# A nanobody against a Flavobacterium DUF6686 protein

The target is a DUF6686 family protein from Flavobacterium, possibly a single domain of it.

Target sequence: MKCNHVLLKETENGQLVYIKKEDRYQLSYKNLNFSLSHLELDTLYNYLICIDAEYWEEEYKNSIYKRKIPIPTTQKNFIILLDQFELIELQYLLSIVIKAETGRKIVINLPFFWN

Starting nanobody, 120 residues: QVQLQESGGGLVQPGGSLRLSCAASGSISRMNIMGWYRQTPGNQRELVATISNTGIARYADSLKGRFTISRENAENTVYLQMNSLKPEDTAIYYCKYEELRSILDAIDYWGQGTQVTVSS

Predicted starting complex, target first:
């Protein structure tokens, strides 16, 4: 019997879970699932906080697509589209802070700022 | 493709202040995070602070309000204001520029480092 999974964050549409035995994170968001190392989680979070949502909403204001924020993946012919609510929700799910000084497991300080 | 020029290090007495700066030049992308790391001999580099192109800052917990990161996007320059300096802050401080190409594809660029020494 093992409690291998630690729920770190949850919203209506997703969750972030730490998997102890694998030292990995599982991000589940709507139909998307990511298996992430700590570095990959940080890189994903860093990407999302760099997005200027207002720029993309204006750039695609006349688009037929409801979701106007393009998120490039490592596959050049595959992008993820988000709306602003989804972007903010993902930023929240991924907003964990790790102390830089040790190789210790996650110390979670949750910055609650929206920009 | 990105070059980083650090400045502002030096010798300071305990309790003093220093302001580090780092200017990025070359092929600057819009999607980037700039920040500062520090290293003492025999240890790994540790995070000090980062700030995104949209102004979101993150700090190492151990620095609790003594350091403030800021940036000037028009100049691609990041600053670290270090107040209430202690001898344990003595280290080489490195500027980092992280280029974000996609959700899991990032490239790191590092400055040459600038020495900060806090001693009486």
């Amino acid at each position: 019997m093992k409690c291998n999974h630690v729920l770190l964050k949850e919203t209506e549409n997703g969750q972030l879970v730490y998997i102890k035995k694998e030292d990995r994170y599982q991000l589940s968001y709507k139909n998307l699932n990511f298996s992430l190392s700590h570095l990959e989680l940080d890189t994903l979070y860093n990407y999302l906080i760099c997005i200027d949502a207002e720029y993309w909403e204006e750039e695609y204001k006349n688009s037929i697509y409801k979701r106007k924020i393009p998120i490039p993946t490592t596959q050049k012919n595959f992008i993820i589209l988000l709306d602003q609510f989804e972007l903010i929700e993902l930023q929240y799910l991924l907003s964990i802070v790790i102390k830089a000084e040790t190789g210790r497991k996650i110390v979670i300080n949750l910055p609650f700022f929206w920009n | 493709q990105v070059q980083l020029q650090e400045s502002g290090g030096g010798l300071v007495q305990p309790g003093g202040s220093l302001r580090l700066s780092c200017a990025a030049s070359g092929s600057i992308s819009r999607m980037n995070i700039m920040g500062w790391y520090r290293q003492t001999p025999g240890n790994q580099r540790e995070l000090v602070a980062t700030i995104s192109n949209t102004g979101i800052a993150r700090y190492a917990d151990s620095l609790k309000g003594r350091f403030t990161i800021s940036r000037e996007n028009a100049e691609n320059t990041v600053y670290l204001q270090m107040n209430s300096l202690k001898p344990e802050d003595t280290a080489i401080y490195y500027c980092k520029y992280e280029e974000l190409r996609s959700i899991l594809d990032a490239i790191d660029y590092w400055g040459q480092g600038t020495q900060v020494t806090v001693s009486s």

Structures and binding effects alike come from evaluating computer-built interfaces, and none is measured. Numbering runs sequentially along each chain, without an antibody scheme.

The starting design sits across a target helix. Its CDR1 residues M31 and I33 and CDR2 residues S52, N53, T54 and I56 gather around target I49 and C50 at the helix end. Binder R58 forms a salt bridge with target D42. CDR3 follows the helix and reaches target I71, P72 and T73, where a strand turns into a loop. Every swap is in the binder and is made on the current lead, initially this design.

## CDR3 between helix and strand

Round 1 tries S102L, replacing a CDR3 serine that rests against target P72 and T73. With S102L applied, binding is presumably much reduced. The variant has no reliable modelled placement, so contacts cannot explain the loss, though leucine may fit poorly in this arrangement of the loop. Serine stays.

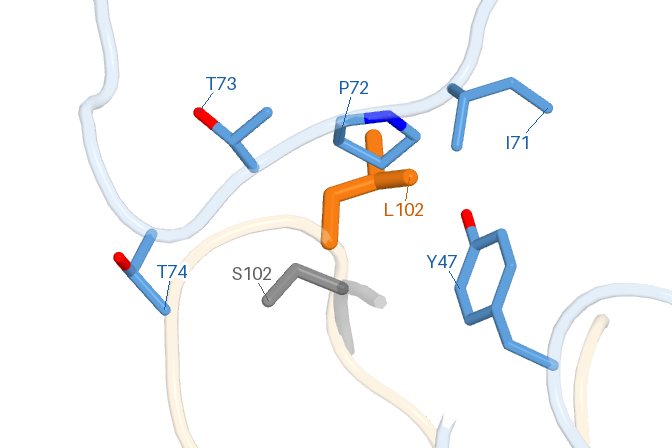
S102L laid onto the earlier pose near target P72 and T73, with the old side chain gray, the new one orange and target residues blue. Each close-up shows one of several predicted models, with close polar atoms joined by dashes; the text counts only contacts that most of the models share.

Round 2 tests I103L. This CDR3 isoleucine contacts target L44, I71 and T73 and shares a backbone hydrogen bond with P72. With I103L in place, predicted binding is about the same as for the current lead. The pose shifts, leucine keeps those contacts and adds target F34, and binder L104 reaches target L44. The hydrophobic patch seems to accept either isomer, and the lead is unchanged.

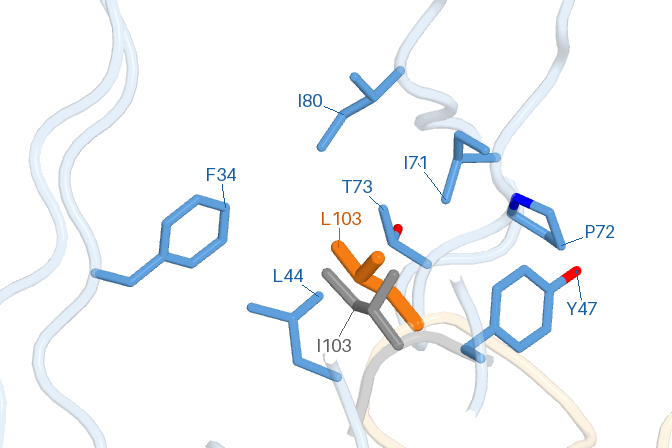
I103L among target F34, L44, I71, P72 and T73.

Round 3 makes L100M in CDR3, where leucine lies against target N46, Y47 and C50. The binder with L100M should bind more avidly than the current lead. In a shifted pose, methionine touches target T43, N46 and Y47, while binder S52 gains a hydrogen bond to the target I49 backbone. A flexible, unbranched chain probably follows the helix surface better. L100M is carried forward.

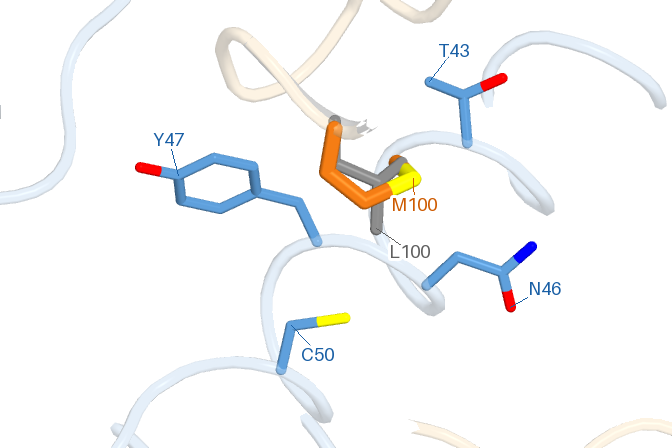
L100M beside target T43, N46, Y47 and C50.

## Around the helix end

Round 4 combines N32S, N53Q and R101K. Binder N32 grazes target C50, N53 touches C50 and hydrogen-bonds to its backbone, and R101 brushes target Y47 and P72. Predicted binding worsens, and the set is dropped. S32 and K101 remain peripheral, but Q53 has no lasting contact. Glutamine's extra carbon may misplace the amide, although that swap is not isolated.

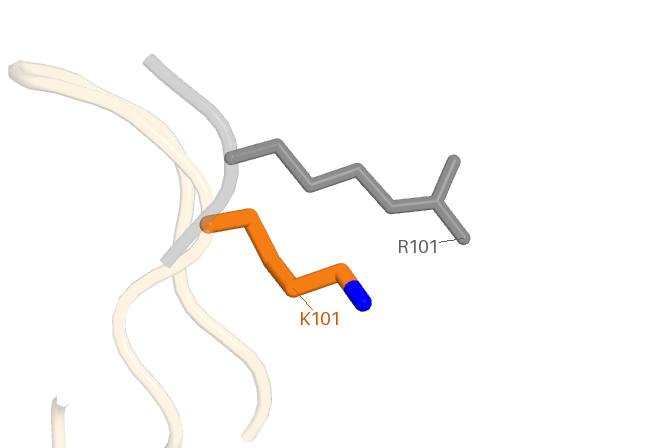
R101K, with no target residue close enough to be drawn.

Round 5 pairs I33F with L104H. Binder I33 sits against target N46, I49 and C50, and L104 against target E40. In the model, the pair appears to compromise binding severely and is discarded. No dependable pose emerges. A ring may crowd the helix at 33, or histidine may be too polar at 104.

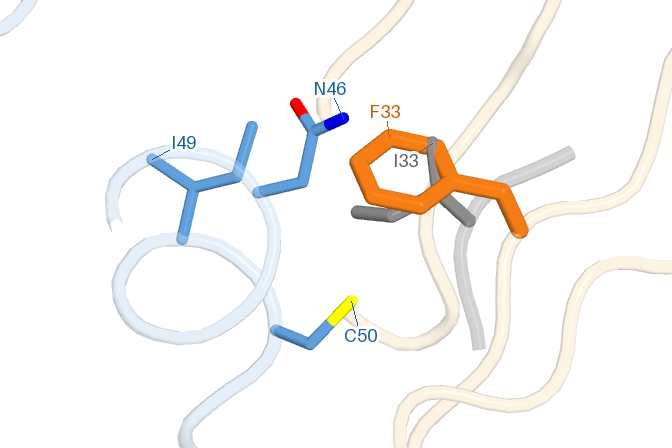
I33F near target N46, I49 and C50.

Round 6 brings M31F, I33L and T54L. Binder M31 covers target Y47, C50 and I51, I33 meets N46, I49 and C50, and T54 touches C50 while hydrogen-bonding to the I49 backbone. With these applied, binding is presumably much reduced. F31 contacts target W56 instead, L33 loses I49, and L54 meets only D52. CDR3 also loses a contact with target T43 and a backbone bond to L44. The swaps may jointly unseat the helix end, and none is kept.

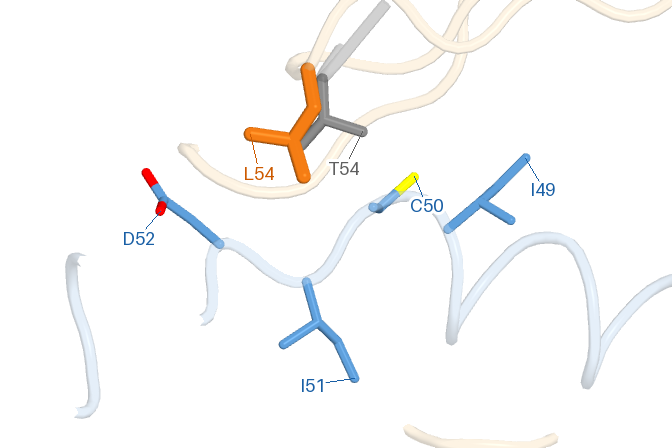
T54L beside target I49, C50, I51 and D52.

Round 7 joins T54L with N32K and R101F. Binder T54 bonds to the target I49 backbone, while N32 skims C50 and R101 skims Y47 and P72. With all three in place, predicted binding is far weaker than for the current lead, which stands. K32 and F101 stay marginal. L54 touches target C50, I51 and D52 without the hydrogen bond, and binder M31 loses target I51. The missing hydroxyl is a plausible contributor.

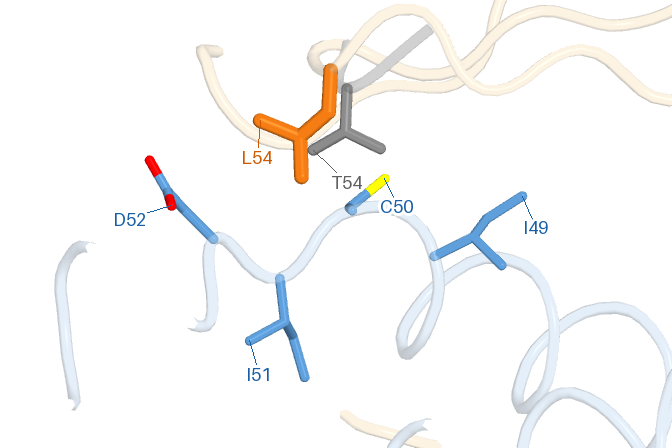
T54L with target I49, C50, I51 and D52.

## The strand edge and the CDR2 face

Round 8 tries S102Y, at the serine beside target P72 and T73. This binder should bind far less avidly than the current lead. Tyrosine reaches target P72 and T74, the pose moves, and binder I103 loses its backbone bond to target L44. The large ring may lever CDR3 out of position. Serine is retained.

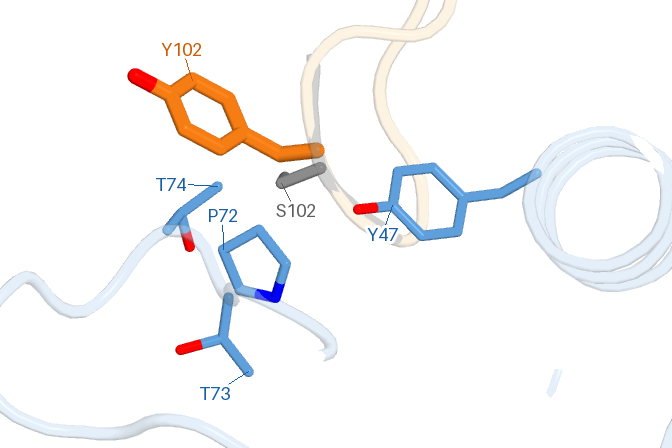
S102Y near target Y47, P72, T73 and T74.

Round 9 combines M31L, R58K and I103V. Binder M31 contacts target Y47, C50 and I51, and R58 pairs with D42 and leans on Y45. Binder I103 touches target L44 and T73, with backbone bonds to L44 and P72. Computed binding worsens sharply, and all are dropped. V103 preserves those contacts, but L31 loses I51 and K58 only brushes D42 and Y45. Shorter reach at 31 or 58 may contribute, though the effects cannot be separated.

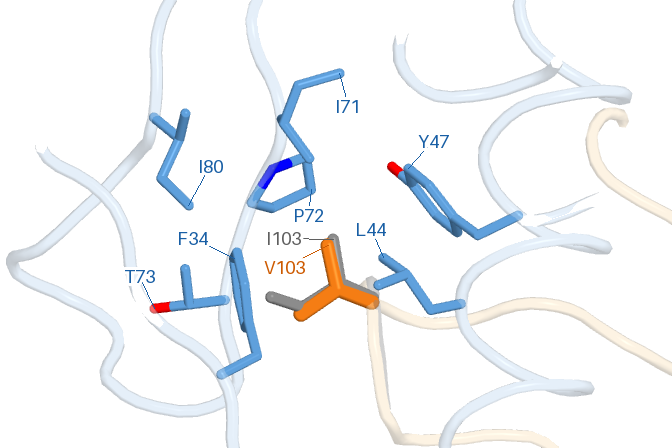
I103V among target L44, Y47, P72 and T73.

Round 10 tests T54F alone, replacing the threonine that touches target C50 and bonds to the I49 backbone. In the model, T54F appears to compromise binding and is not kept. The ring lies against target C50, I51 and D52, but both position 54 and binder S52 lose their bonds to I49. As with leucine, added hydrophobic surface seems a poor trade for a hydroxyl facing the exposed backbone carbonyls of a helix end.

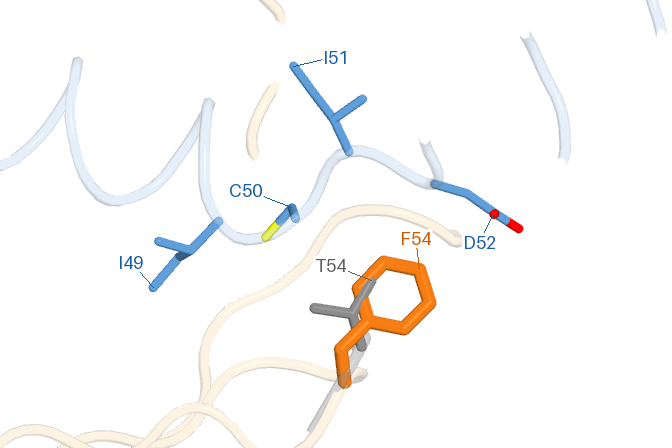
T54F beside target I49, C50, I51 and D52.

Round 11 pairs R58G with I103P. Binder R58 engages target D42 and Y45, while I103 touches L44 and T73 and has backbone bonds to L44 and P72. With both applied, binding is presumably enhanced. The pose shifts, G58 makes no persistent contact, and binder S102 leaves target T73. P103 nestles against target Y47 and P72, keeping the L44 bond but not the P72 one. Proline may stiffen CDR3 in a useful shape, or removing arginine may let the binder settle. Both enter the lead.

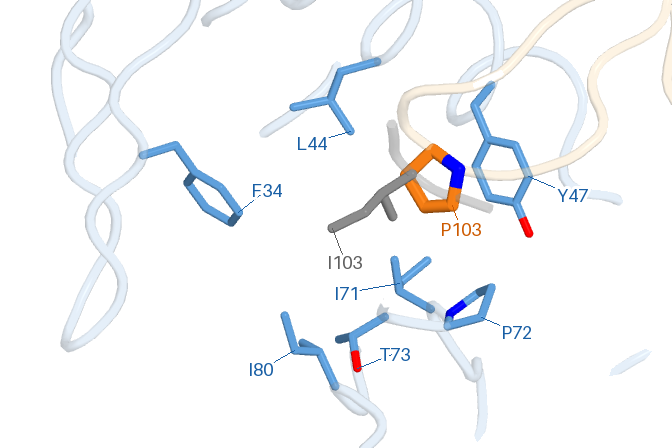
I103P among target L44, Y47, I71 and P72.

Round 12 makes G58I, at a glycine with no lasting target contact. With G58I in place, predicted binding is about the same as for the current lead. Isoleucine meets target Y45 in a shifted pose, but that contact apparently adds little. Glycine stays.

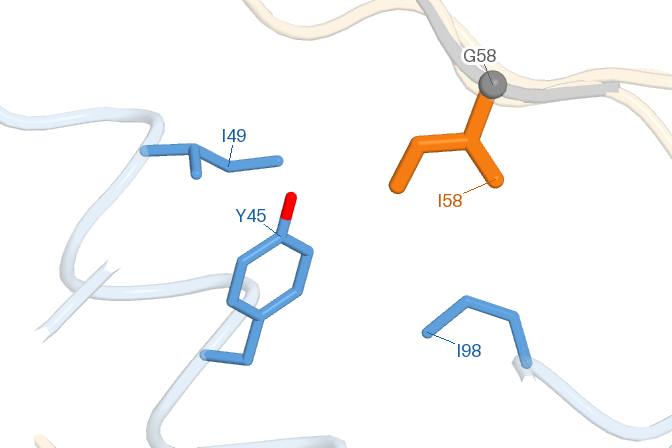
G58I near target Y45, I49 and I98, with the old binder laid onto the new pose.

## CDR3 and its neighbours along the helix

Round 13 combines N32F, S102A and D105N. Binder N32 grazes target C50, S102 now only skims T43 and Y47, and D105 skims T43. This binder should bind less avidly than the current lead. All three replacements remain peripheral, and binder L104 gains target L44 as the pose moves. The contacts do not explain the decline, and the set is dropped.

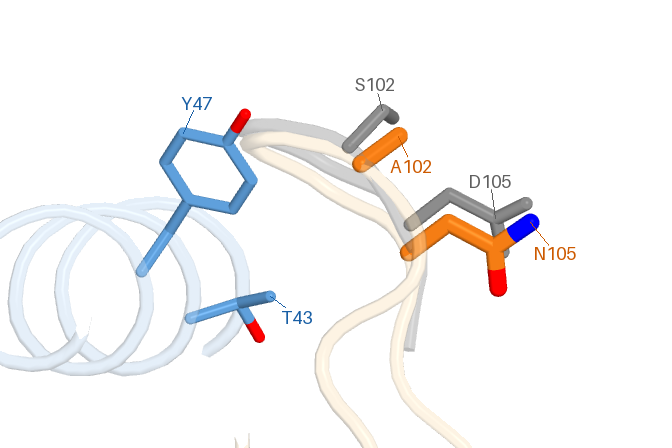
S102A and D105N near target T43 and Y47.

Round 14 brings A57T, E98Q and S102L. Binder A57 in CDR2 has no regular contact, E98 in CDR3 hydrogen-bonds to target N46, and S102 brushes T43 and Y47. Predicted binding improves, and all three are carried forward. T57 stays off the target, Q98 keeps the N46 bond, and L102 rests on P72. The pose shifts, and binder L104 gains target L36 and L44, so better hydrophobic burial may be responsible. Leucine at 102 fared badly in round 1, suggesting that its fit depends on the surrounding swaps.

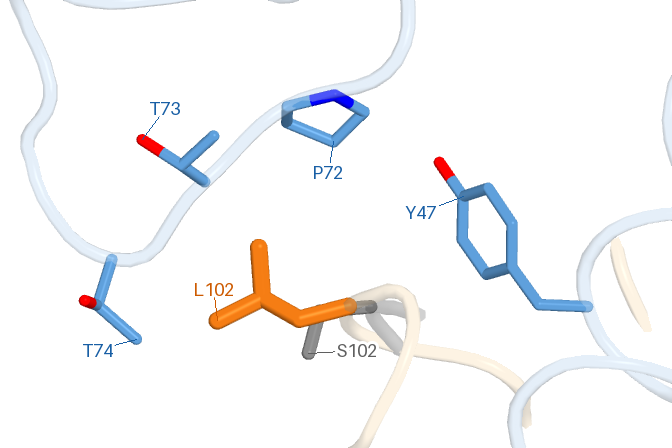
S102L beside target Y47, P72, T73 and T74.

Round 15 pairs S52K with L104I. Binder S52 touches target I49 and C50 and bonds to the I49 backbone, while L104 contacts L36, E40 and L44. In the model, the pair appears to compromise binding heavily and is discarded. The variant cannot be placed with confidence. Lysine may overfill the serine's site, or isoleucine's branching may fit poorly at 104.

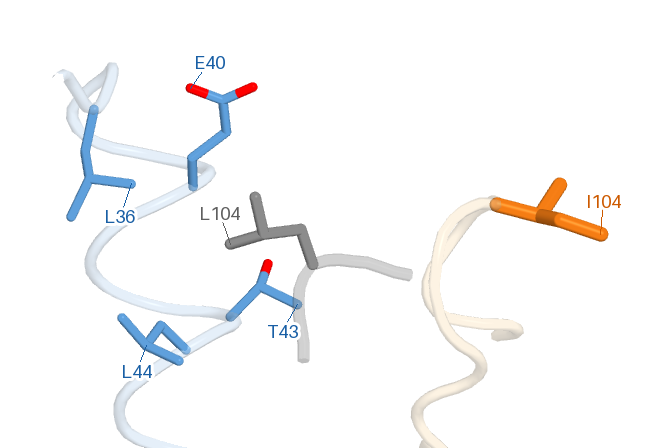
L104I laid onto the earlier pose near target L36, E40, T43 and L44.

Round 16 tries I33V, shortening the CDR1 residue that meets target N46, I49 and C50. With I33V applied, binding is presumably maintained. Valine retains only N46, suggesting that the other contacts contribute little from this position. The lead keeps isoleucine.

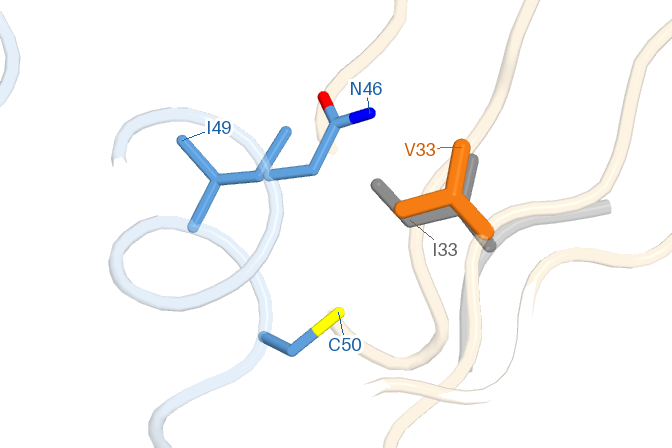
I33V beside target N46, I49 and C50.

Round 17 tests D105S, at a CDR3 aspartate that grazes target T43. With D105S in place, predicted binding is about the same as for the current lead. Serine also just brushes T43, so the charge seems unimportant here. Aspartate stays.

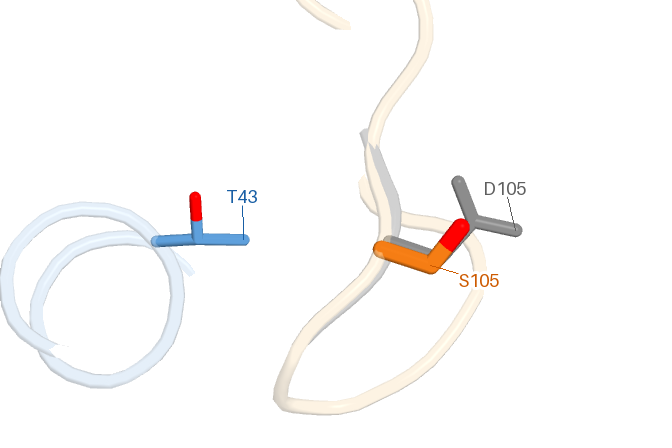
D105S near target T43.

Round 18 makes L102V, where leucine rests on target P72. The binder with L102V should bind less avidly than the current lead. Valine loses P72 and only skims target Y47, T73 and T74. In this loop arrangement it is probably too short, and leucine remains.

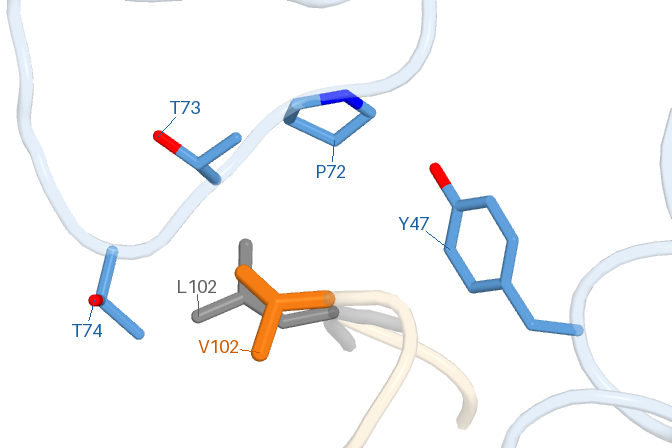
L102V near target Y47, P72, T73 and T74.

Round 19 combines G58I and D105S. Binder G58 has no lasting contact, and D105 grazes target T43. Predicted binding holds. I58 now touches target I98 and I106, while S105 stays marginal. Isoleucine's changing partners suggest that it has no well-defined pocket, and the lead is unchanged.

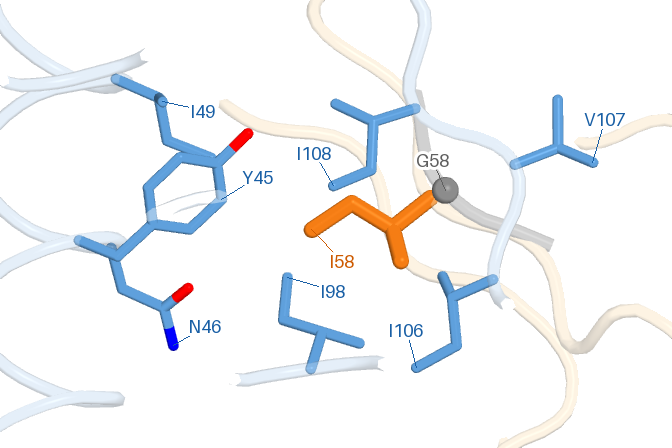
G58I near target Y45, I98 and I106.

## The whole interface

The best design comes from round 14 and carries A57T, R58G, E98Q, L100M, S102L and I103P. It is predicted to bind far better than the start, with a confidently modelled interface.

Final sequence: QVQLQESGGGLVQPGGSLRLSCAASGSISRMNIMGWYRQTPGNQRELVATISNTGITGYADSLKGRFTISRENAENTVYLQMNSLKPEDTAIYYCKYQEMRLPLDAIDYWGQGTQVTVSS

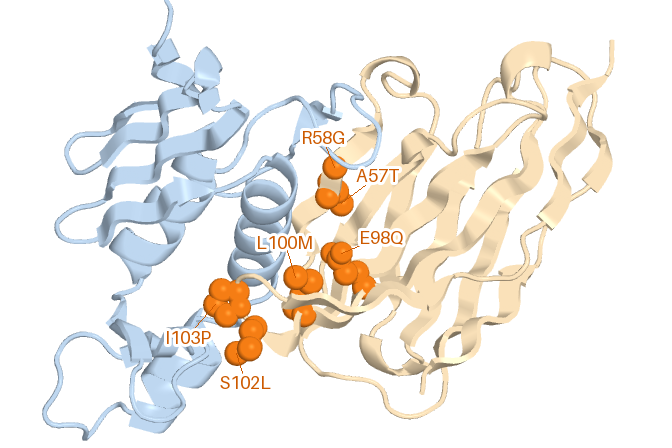
The final complex, with the target pale blue, the binder pale orange and side chains that differ from the start as orange spheres.

At the target's helix end, the predictions favor small polar side chains. Binder S52 and T54 hydrogen-bond to the target I49 backbone, and N53 to that of C50. Beside them, binder M31 covers target Y47, C50 and I51, while position 33 accepts isoleucine or valine.

Along the helix, they favor a hydrogen-bonding group at binder 98 for target N46 and flexible methionine at 100 against T43, N46, Y47 and C50. The hydrophobic CDR3 stretch works as a unit in the model: L102 meets target P72, P103 meets Y47 and P72, and L104 meets L36, E40 and L44. At the margin, binder Y37 and K96 engage target E101, and binder E46 pairs with target R104, though no swap tests these contacts.

Binder positions 58 and 105 look tolerant in the best design, and the original salt bridge to target D42 appears dispensable. The predictions argue against bulky hydrophobes at 54, against tyrosine or valine at 102 in the settings tried, and, less directly, against larger side chains at 33, 52 and 53.